The target was an HMA domain-containing protein: METTTYPVTGMTCGHCVTSVTAEVSRIPGVTDVAVDLAGGTVTVSADRAIDRETVRAAVDEAGYELGGAS

The starting binder was a nanobody: QLQLVESGGGLVQAGGSMRLSCAASGTEDIFFWGWHRQAPGKQRELVARIILTYAYYDDSVKGRFTISRDNTKNTVYLQMNSLKVEDTAVYYCAAATPGDSYRLSDFAYWGQGTQVTVSS

Folding the sequences together gives this model.
């Protein structure tokens, strides 16, 4: 099981995060998705390694932007 | 406050079909729904989950079970086809509501459970 936390910009309300959760949950291998609205992060749990670009594309499809670290 | 009430369980022969329903009462918005099951002596496991229009299924039920929701009735359904004896379990409806943090595994509300028994 792999768990990775990504920063996400543009999430401002609870209903706004539904799309991020839904799109990321479609990624093959993803077993759990956690969104921290106050912290501006999404944490992806999967039964396999998930490519960062795949997560970025899902977040972008939801209308938000996967942020970079540092 | 949110209350979940399951219905539709019972006894069915292997190969048969059954539809479970779960209605929510209360004033809270529902973020996503899940169906879980627990067989005797085993851990409760996620069977299916739906968020918006996107459904997830455990590998053991893919192609046989279908989760759906009716937002106008605040109700989620689980259509179970081609039932097997190993599908015998108590089935629990679960729901999550919006908050500061959201997890697909973090169901805030649970029903009482409905028994499904599949006989050979």

The site comprised a helical face of the target, from G14 to R26, a strand from D32 to D36, and the loop residues L37 and A38. Numbering is sequential along each chain and follows no antibody scheme. Nothing was tested at the bench, so all structures and effects on binding are computed predictions.

Round 1 made F31G in CDR1 of the starting binder, which had no reliable placement on the target. The substitution was predicted to improve affinity and was kept. G31 only grazed target T18, so the gain probably came from removing an obstructing ring.

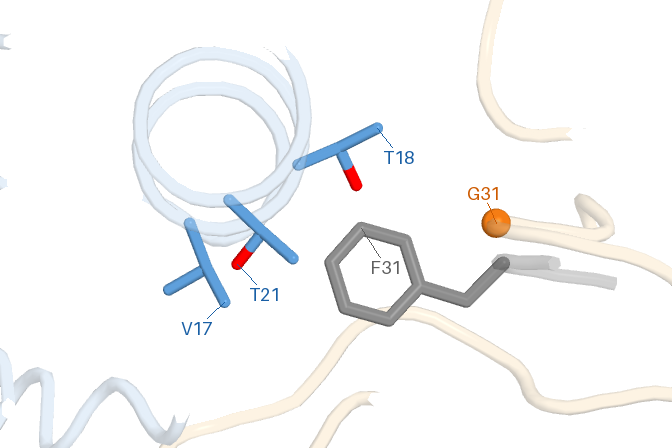
F31G beside target V17, T18 and T21, with the old side chain gray, the new one orange and target residues blue. Here and below, any dashes link polar atoms that lie close in one sampled model; the text counts only contacts that most of the models share.

Round 2 tried L52F in CDR2, where leucine rested against target T18 and A22. The target was expected to be held more weakly, and L52 stayed. The variant could not be placed reliably, perhaps because the ring was too bulky against the helix.

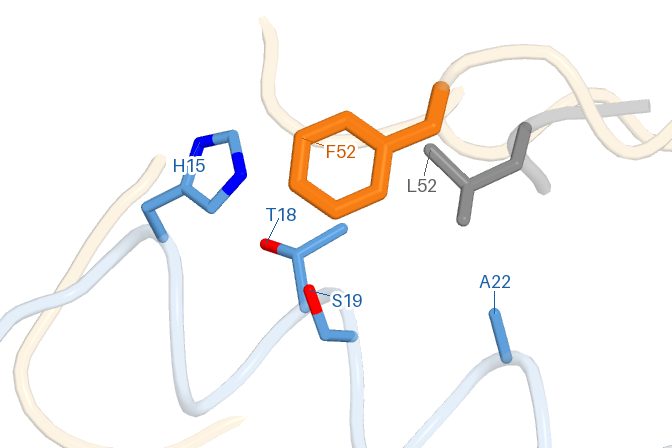
L52F near target H15, T18, S19 and A22.

Round 3 made L104A in CDR3, shortening a leucine that touched target T21 and V33 and shared a backbone hydrogen bond with V33. Modelled binding weakened, so L104 remained. No dependable arrangement emerged, suggesting that the side chain was needed to fill the space between helix and strand.

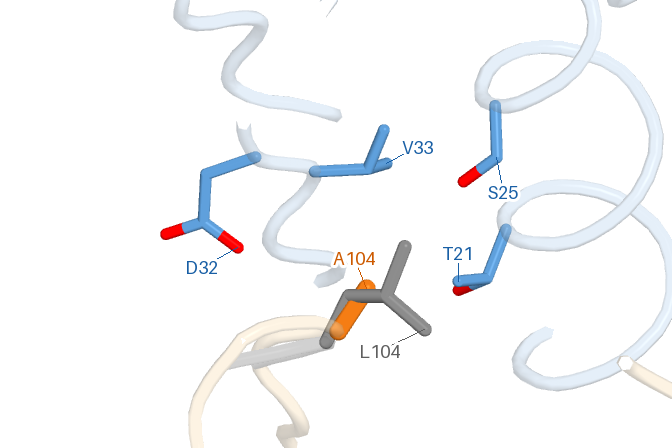
L104A near target T21, S25, D32 and V33.

Round 4 returned to the leucine on target T18 and A22 with L52S. Predicted affinity fell, and the substitution was dropped. The binder's position became uncertain. With both small, polar serine and large phenylalanine disfavored, this spot appeared to suit a medium-sized hydrophobic side chain.

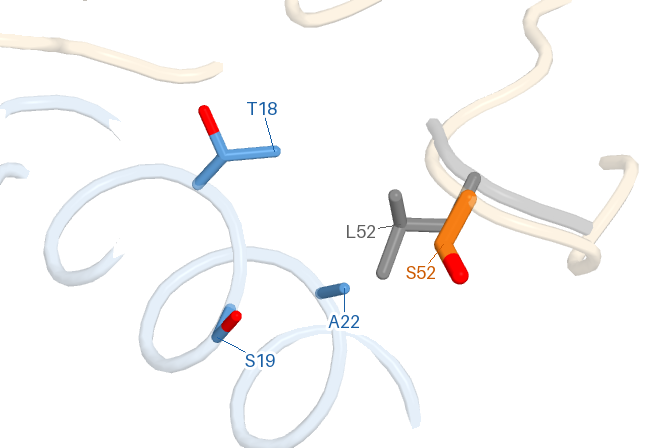
L52S beside target T18, S19 and A22.

Round 5 tested Y54L in CDR2. The tyrosine lay against target A22, E23 and R26, hydrogen bonding to the last two. A looser hold was predicted, and Y54 stayed. The complex was no longer well defined, possibly because leucine could not cover the helix as a flat ring could.

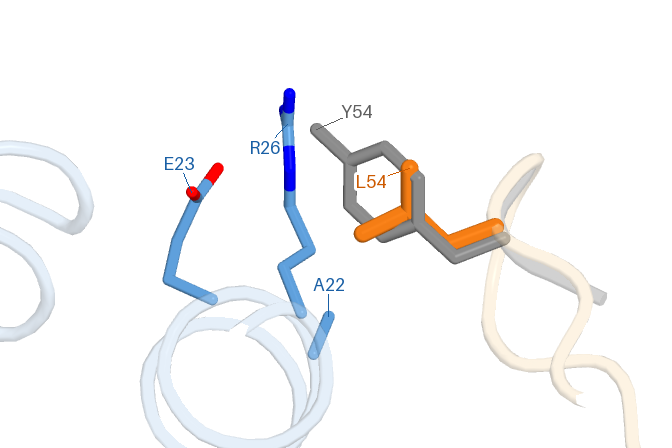
Y54L beside target A22, E23 and R26.

Round 6 combined P98F, S101F and Y102F in CDR3. P98 touched target G14, and S101 hydrogen bonded to target D36. Y102 packed against target V17 and T21, hydrogen bonded to T18 and paired with the V35 backbone. Binding was expected to weaken, and none was kept. With no trustworthy placement, crowding by the added rings was plausible, but no single substitution could be blamed.

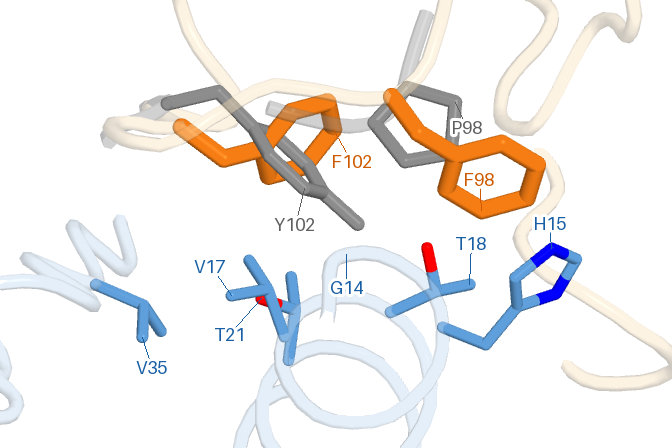
Y102F and P98F near target G14, H15, V17, T18, T21 and V35.

Round 7 changed only that tyrosine, on target V17, T18, T21 and V35, with Y102L. Predicted affinity improved, making this the best design so far. Leucine retained the packing and backbone bond but lost the hydrogen bonds to T18, while binder R103 stopped packing against target D32. Hydrophobic fit apparently mattered more here than the hydroxyl.

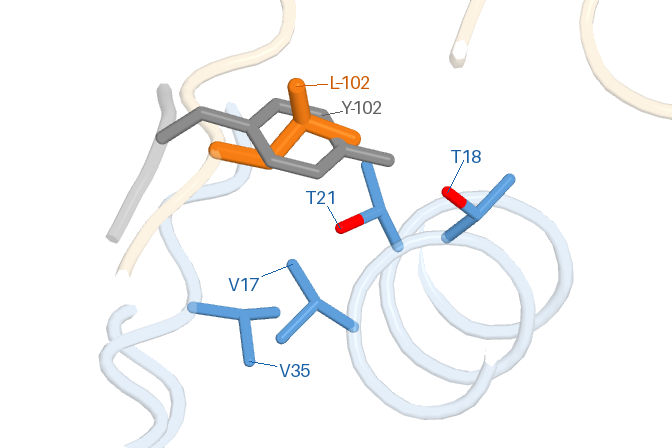
Y102L among target V17, T18, T21 and V35.

Round 8 applied L102H to the new leucine on target V17 and T21. The computed hold loosened, so L102 remained. Histidine kept only the backbone bond to target V35, and binder I51 lost contact with target T18 and T21. A polar ring probably suited this nonpolar patch poorly.

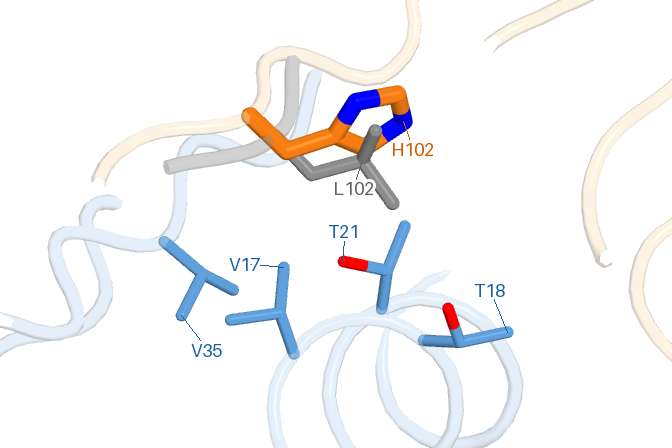
L102H among target V17, T18, T21 and V35.

Round 9 paired P98V with S101Y. P98 touched target G14, while S101 by then only brushed target V17, V35 and D36. Binding was predicted to strengthen, and both were carried forward. V98 still met G14, Y101 lay along target A34, V35 and D36, and binder D100 gained packing against target L37. Broader coverage of the strand was a likely reason, though neither substitution was tested alone.

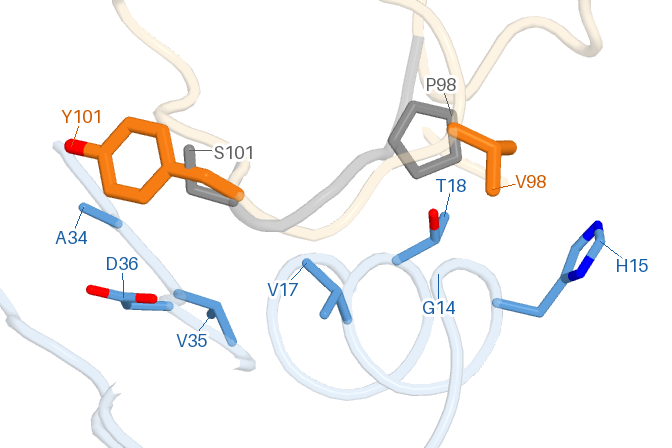
S101Y and P98V near target G14, H15, A34, V35 and D36.

Round 10 introduced Y101I and S105H. Y101 covered target A34 to D36, and S105 made two hydrogen bonds with target D32. Predicted affinity dropped sharply, and both were discarded. I101 touched only D36, while H105 packed against D32 and bonded to it and the target T31 backbone. Binder D100 lost its packing on target L37, and binder L104 its bond to D32. Either substitution could have unsettled the fit along the strand.

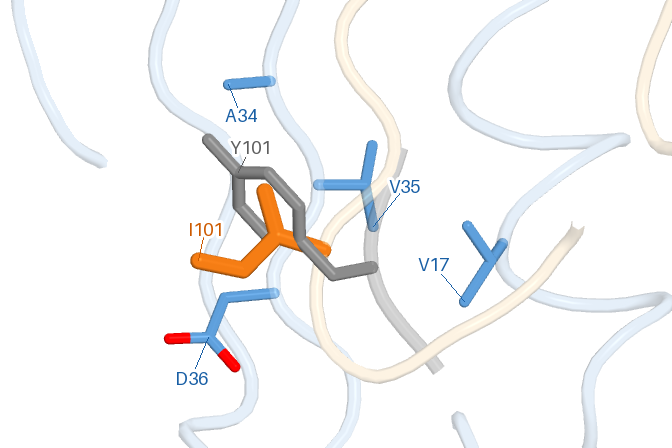
Y101I near target V17, A34, V35 and D36.

Round 11 made R103S, replacing an arginine that lay against target D32 and A34 and formed a salt bridge with D32. The target was expected to be held less tightly, so R103 stayed. Serine still touched A34 and hydrogen bonded to D32, suggesting that arginine's charge and reach were what mattered.

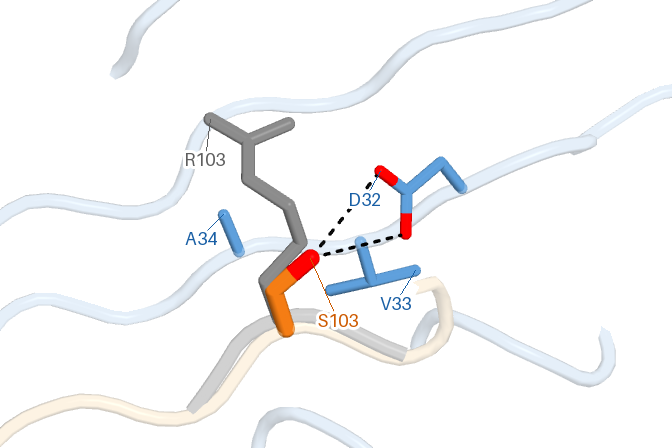
R103S beside target D32, V33 and A34.

Round 12 tried Y54F, where tyrosine covered target A22, E23 and R26 and hydrogen bonded to E23. Modelled binding strengthened, and F54 joined the best design so far. It kept all three packing partners without the bond. Together with Y54L, this implied that the ring was useful and the hydroxyl dispensable.

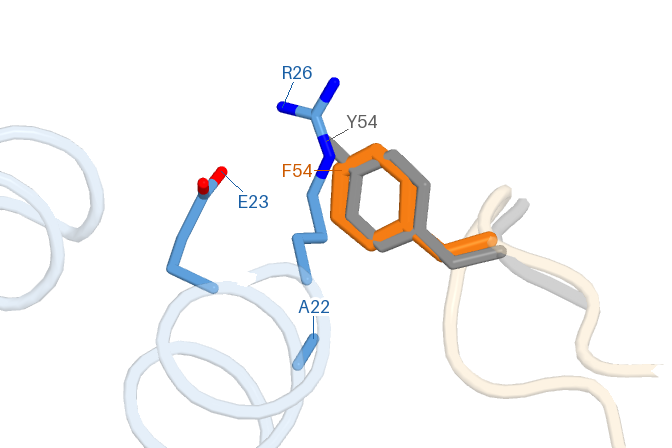
Y54F beside target A22, E23 and R26.

Round 13 tested T97A at a CDR3 position with no lasting target contact. Predicted affinity weakened, and T97 remained. Alanine made no steady contact either, although binder L102 gained packing against target T21. The contacts did not explain the loss.

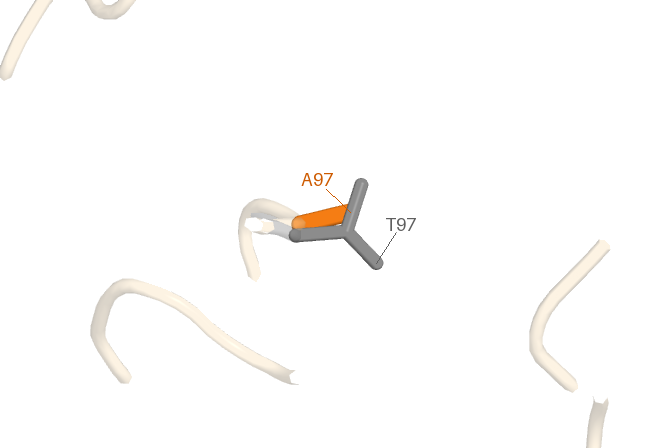
T97A, with no target residue close enough to draw.

Round 14 combined D29E and G31A in CDR1, whose old residues grazed target H15 and T18 respectively. A far weaker hold was predicted, and the pair was dropped. E29 packed against and hydrogen bonded to H15, while A31 still only skimmed T18. Binder Y101 traded target A34 for V17 and T18, and binder D100 lost its bond and packing with target L37. The pair may have displaced CDR3 from the strand.

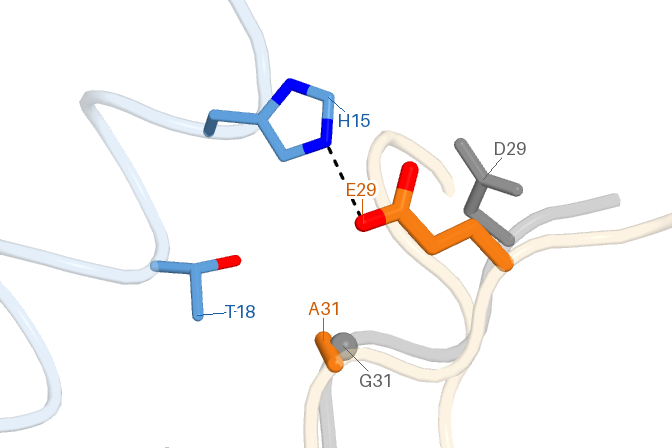
D29E and G31A near target H15 and T18.

Round 15 made L104Y. The leucine touched target T21 and V33 and made backbone bonds to D32 and V33. Binding was expected to weaken greatly, so L104 stayed. Tyrosine met target T21 and S25 and kept the V33 bond, but lost the V33 packing and D32 bond. Binder L102 also shifted from target T18 to T21. The space that alanine probably underfilled seemed too small for tyrosine.

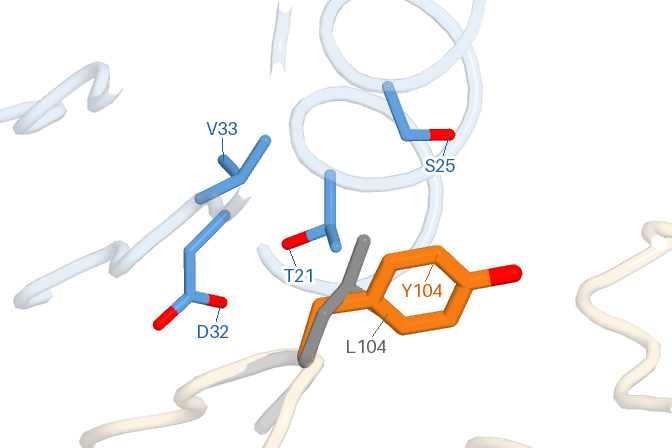
L104Y near target T21, S25, D32 and V33.

Round 16 tried D100T, where aspartate packed against target L37 and paired with its backbone. Predicted affinity was about unchanged, and the best design so far stood. Threonine made the same contacts, consistent with an interaction resting mainly on the backbone.

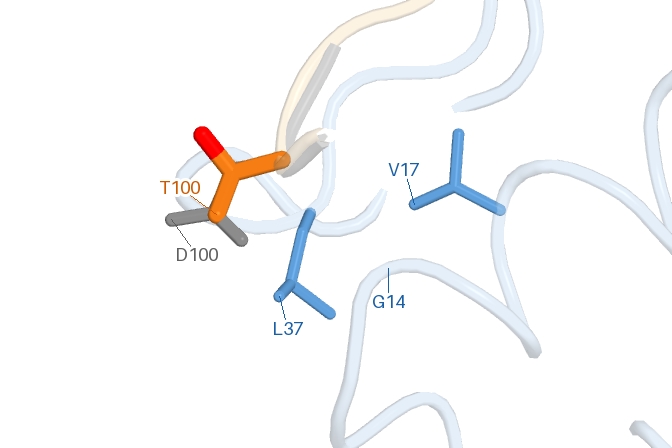
D100T near target G14, V17 and L37.

Round 17 combined D29E, G99S and D100T. D29 grazed target H15, G99 brushed target G14 and V17, and D100 paired with target L37. The target was predicted to be held more tightly, and all three were kept. E29 gained packing and a hydrogen bond with H15, while S99 and T100 matched their predecessors' contacts. Glutamate's longer reach was a plausible cause, but was never isolated. Its presence here also cast suspicion on G31A in round 14.

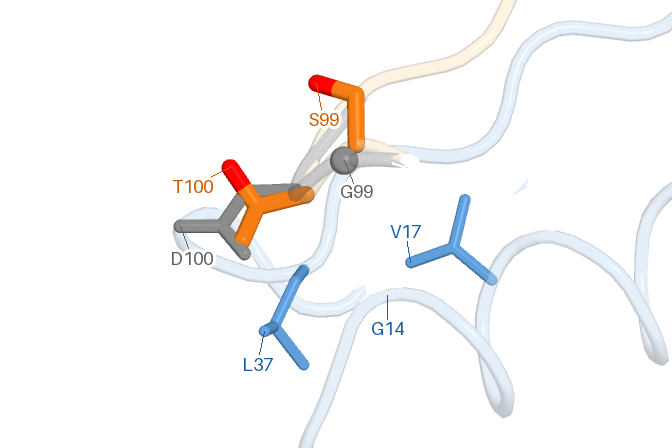
D100T and G99S near target G14, V17 and L37.

That design was the best overall, carrying D29E, F31G, Y54F, P98V, G99S, D100T, S101Y and Y102L. It had a confidently modelled interface and was predicted to bind far better than the start.

Its sequence was: QLQLVESGGGLVQAGGSMRLSCAASGTEEIGFWGWHRQAPGKQRELVARIILTFAYYDDSVKGRFTISRDNTKNTVYLQMNSLKVEDTAVYYCAAATVSTYLRLSDFAYWGQGTQVTVSS

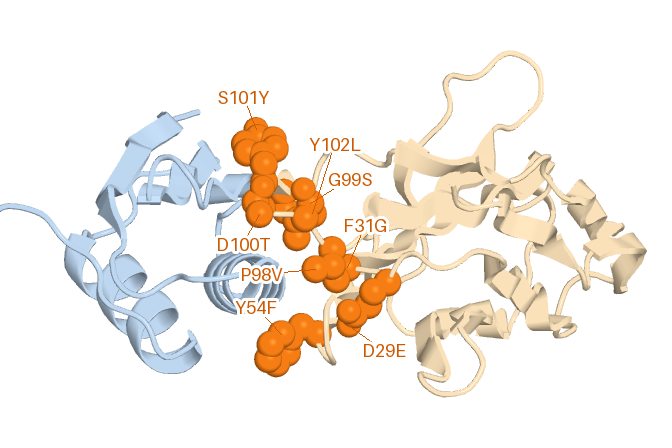
The final complex, with the target pale blue, the binder pale orange and side chains that differ from the start as orange spheres.

The predictions favored a binder that laid CDR3 along the target's strand, with backbone bonds from positions 100, 102 and 104 to target L37, V35 and V33. They preferred leucine at 102 and 104, between strand and helix, and arginine at 103 opposite target D32. Tyrosine at 101 over the strand, serine at 105 by D32, valine at 98 by target G14 and glutamate at 29 by target H15 were supported only by combined substitutions. On the helix, alongside binder I51, the predictions favored leucine at 52 and phenylalanine at 54. They also favored glycine at binder position 31 and threonine at 97, while 100 accepted aspartate or threonine. They argued against bulk at 31, much smaller or aromatic residues at 52 and 104, polar rings at 102, and losing the ring at 54 or the charge at 103.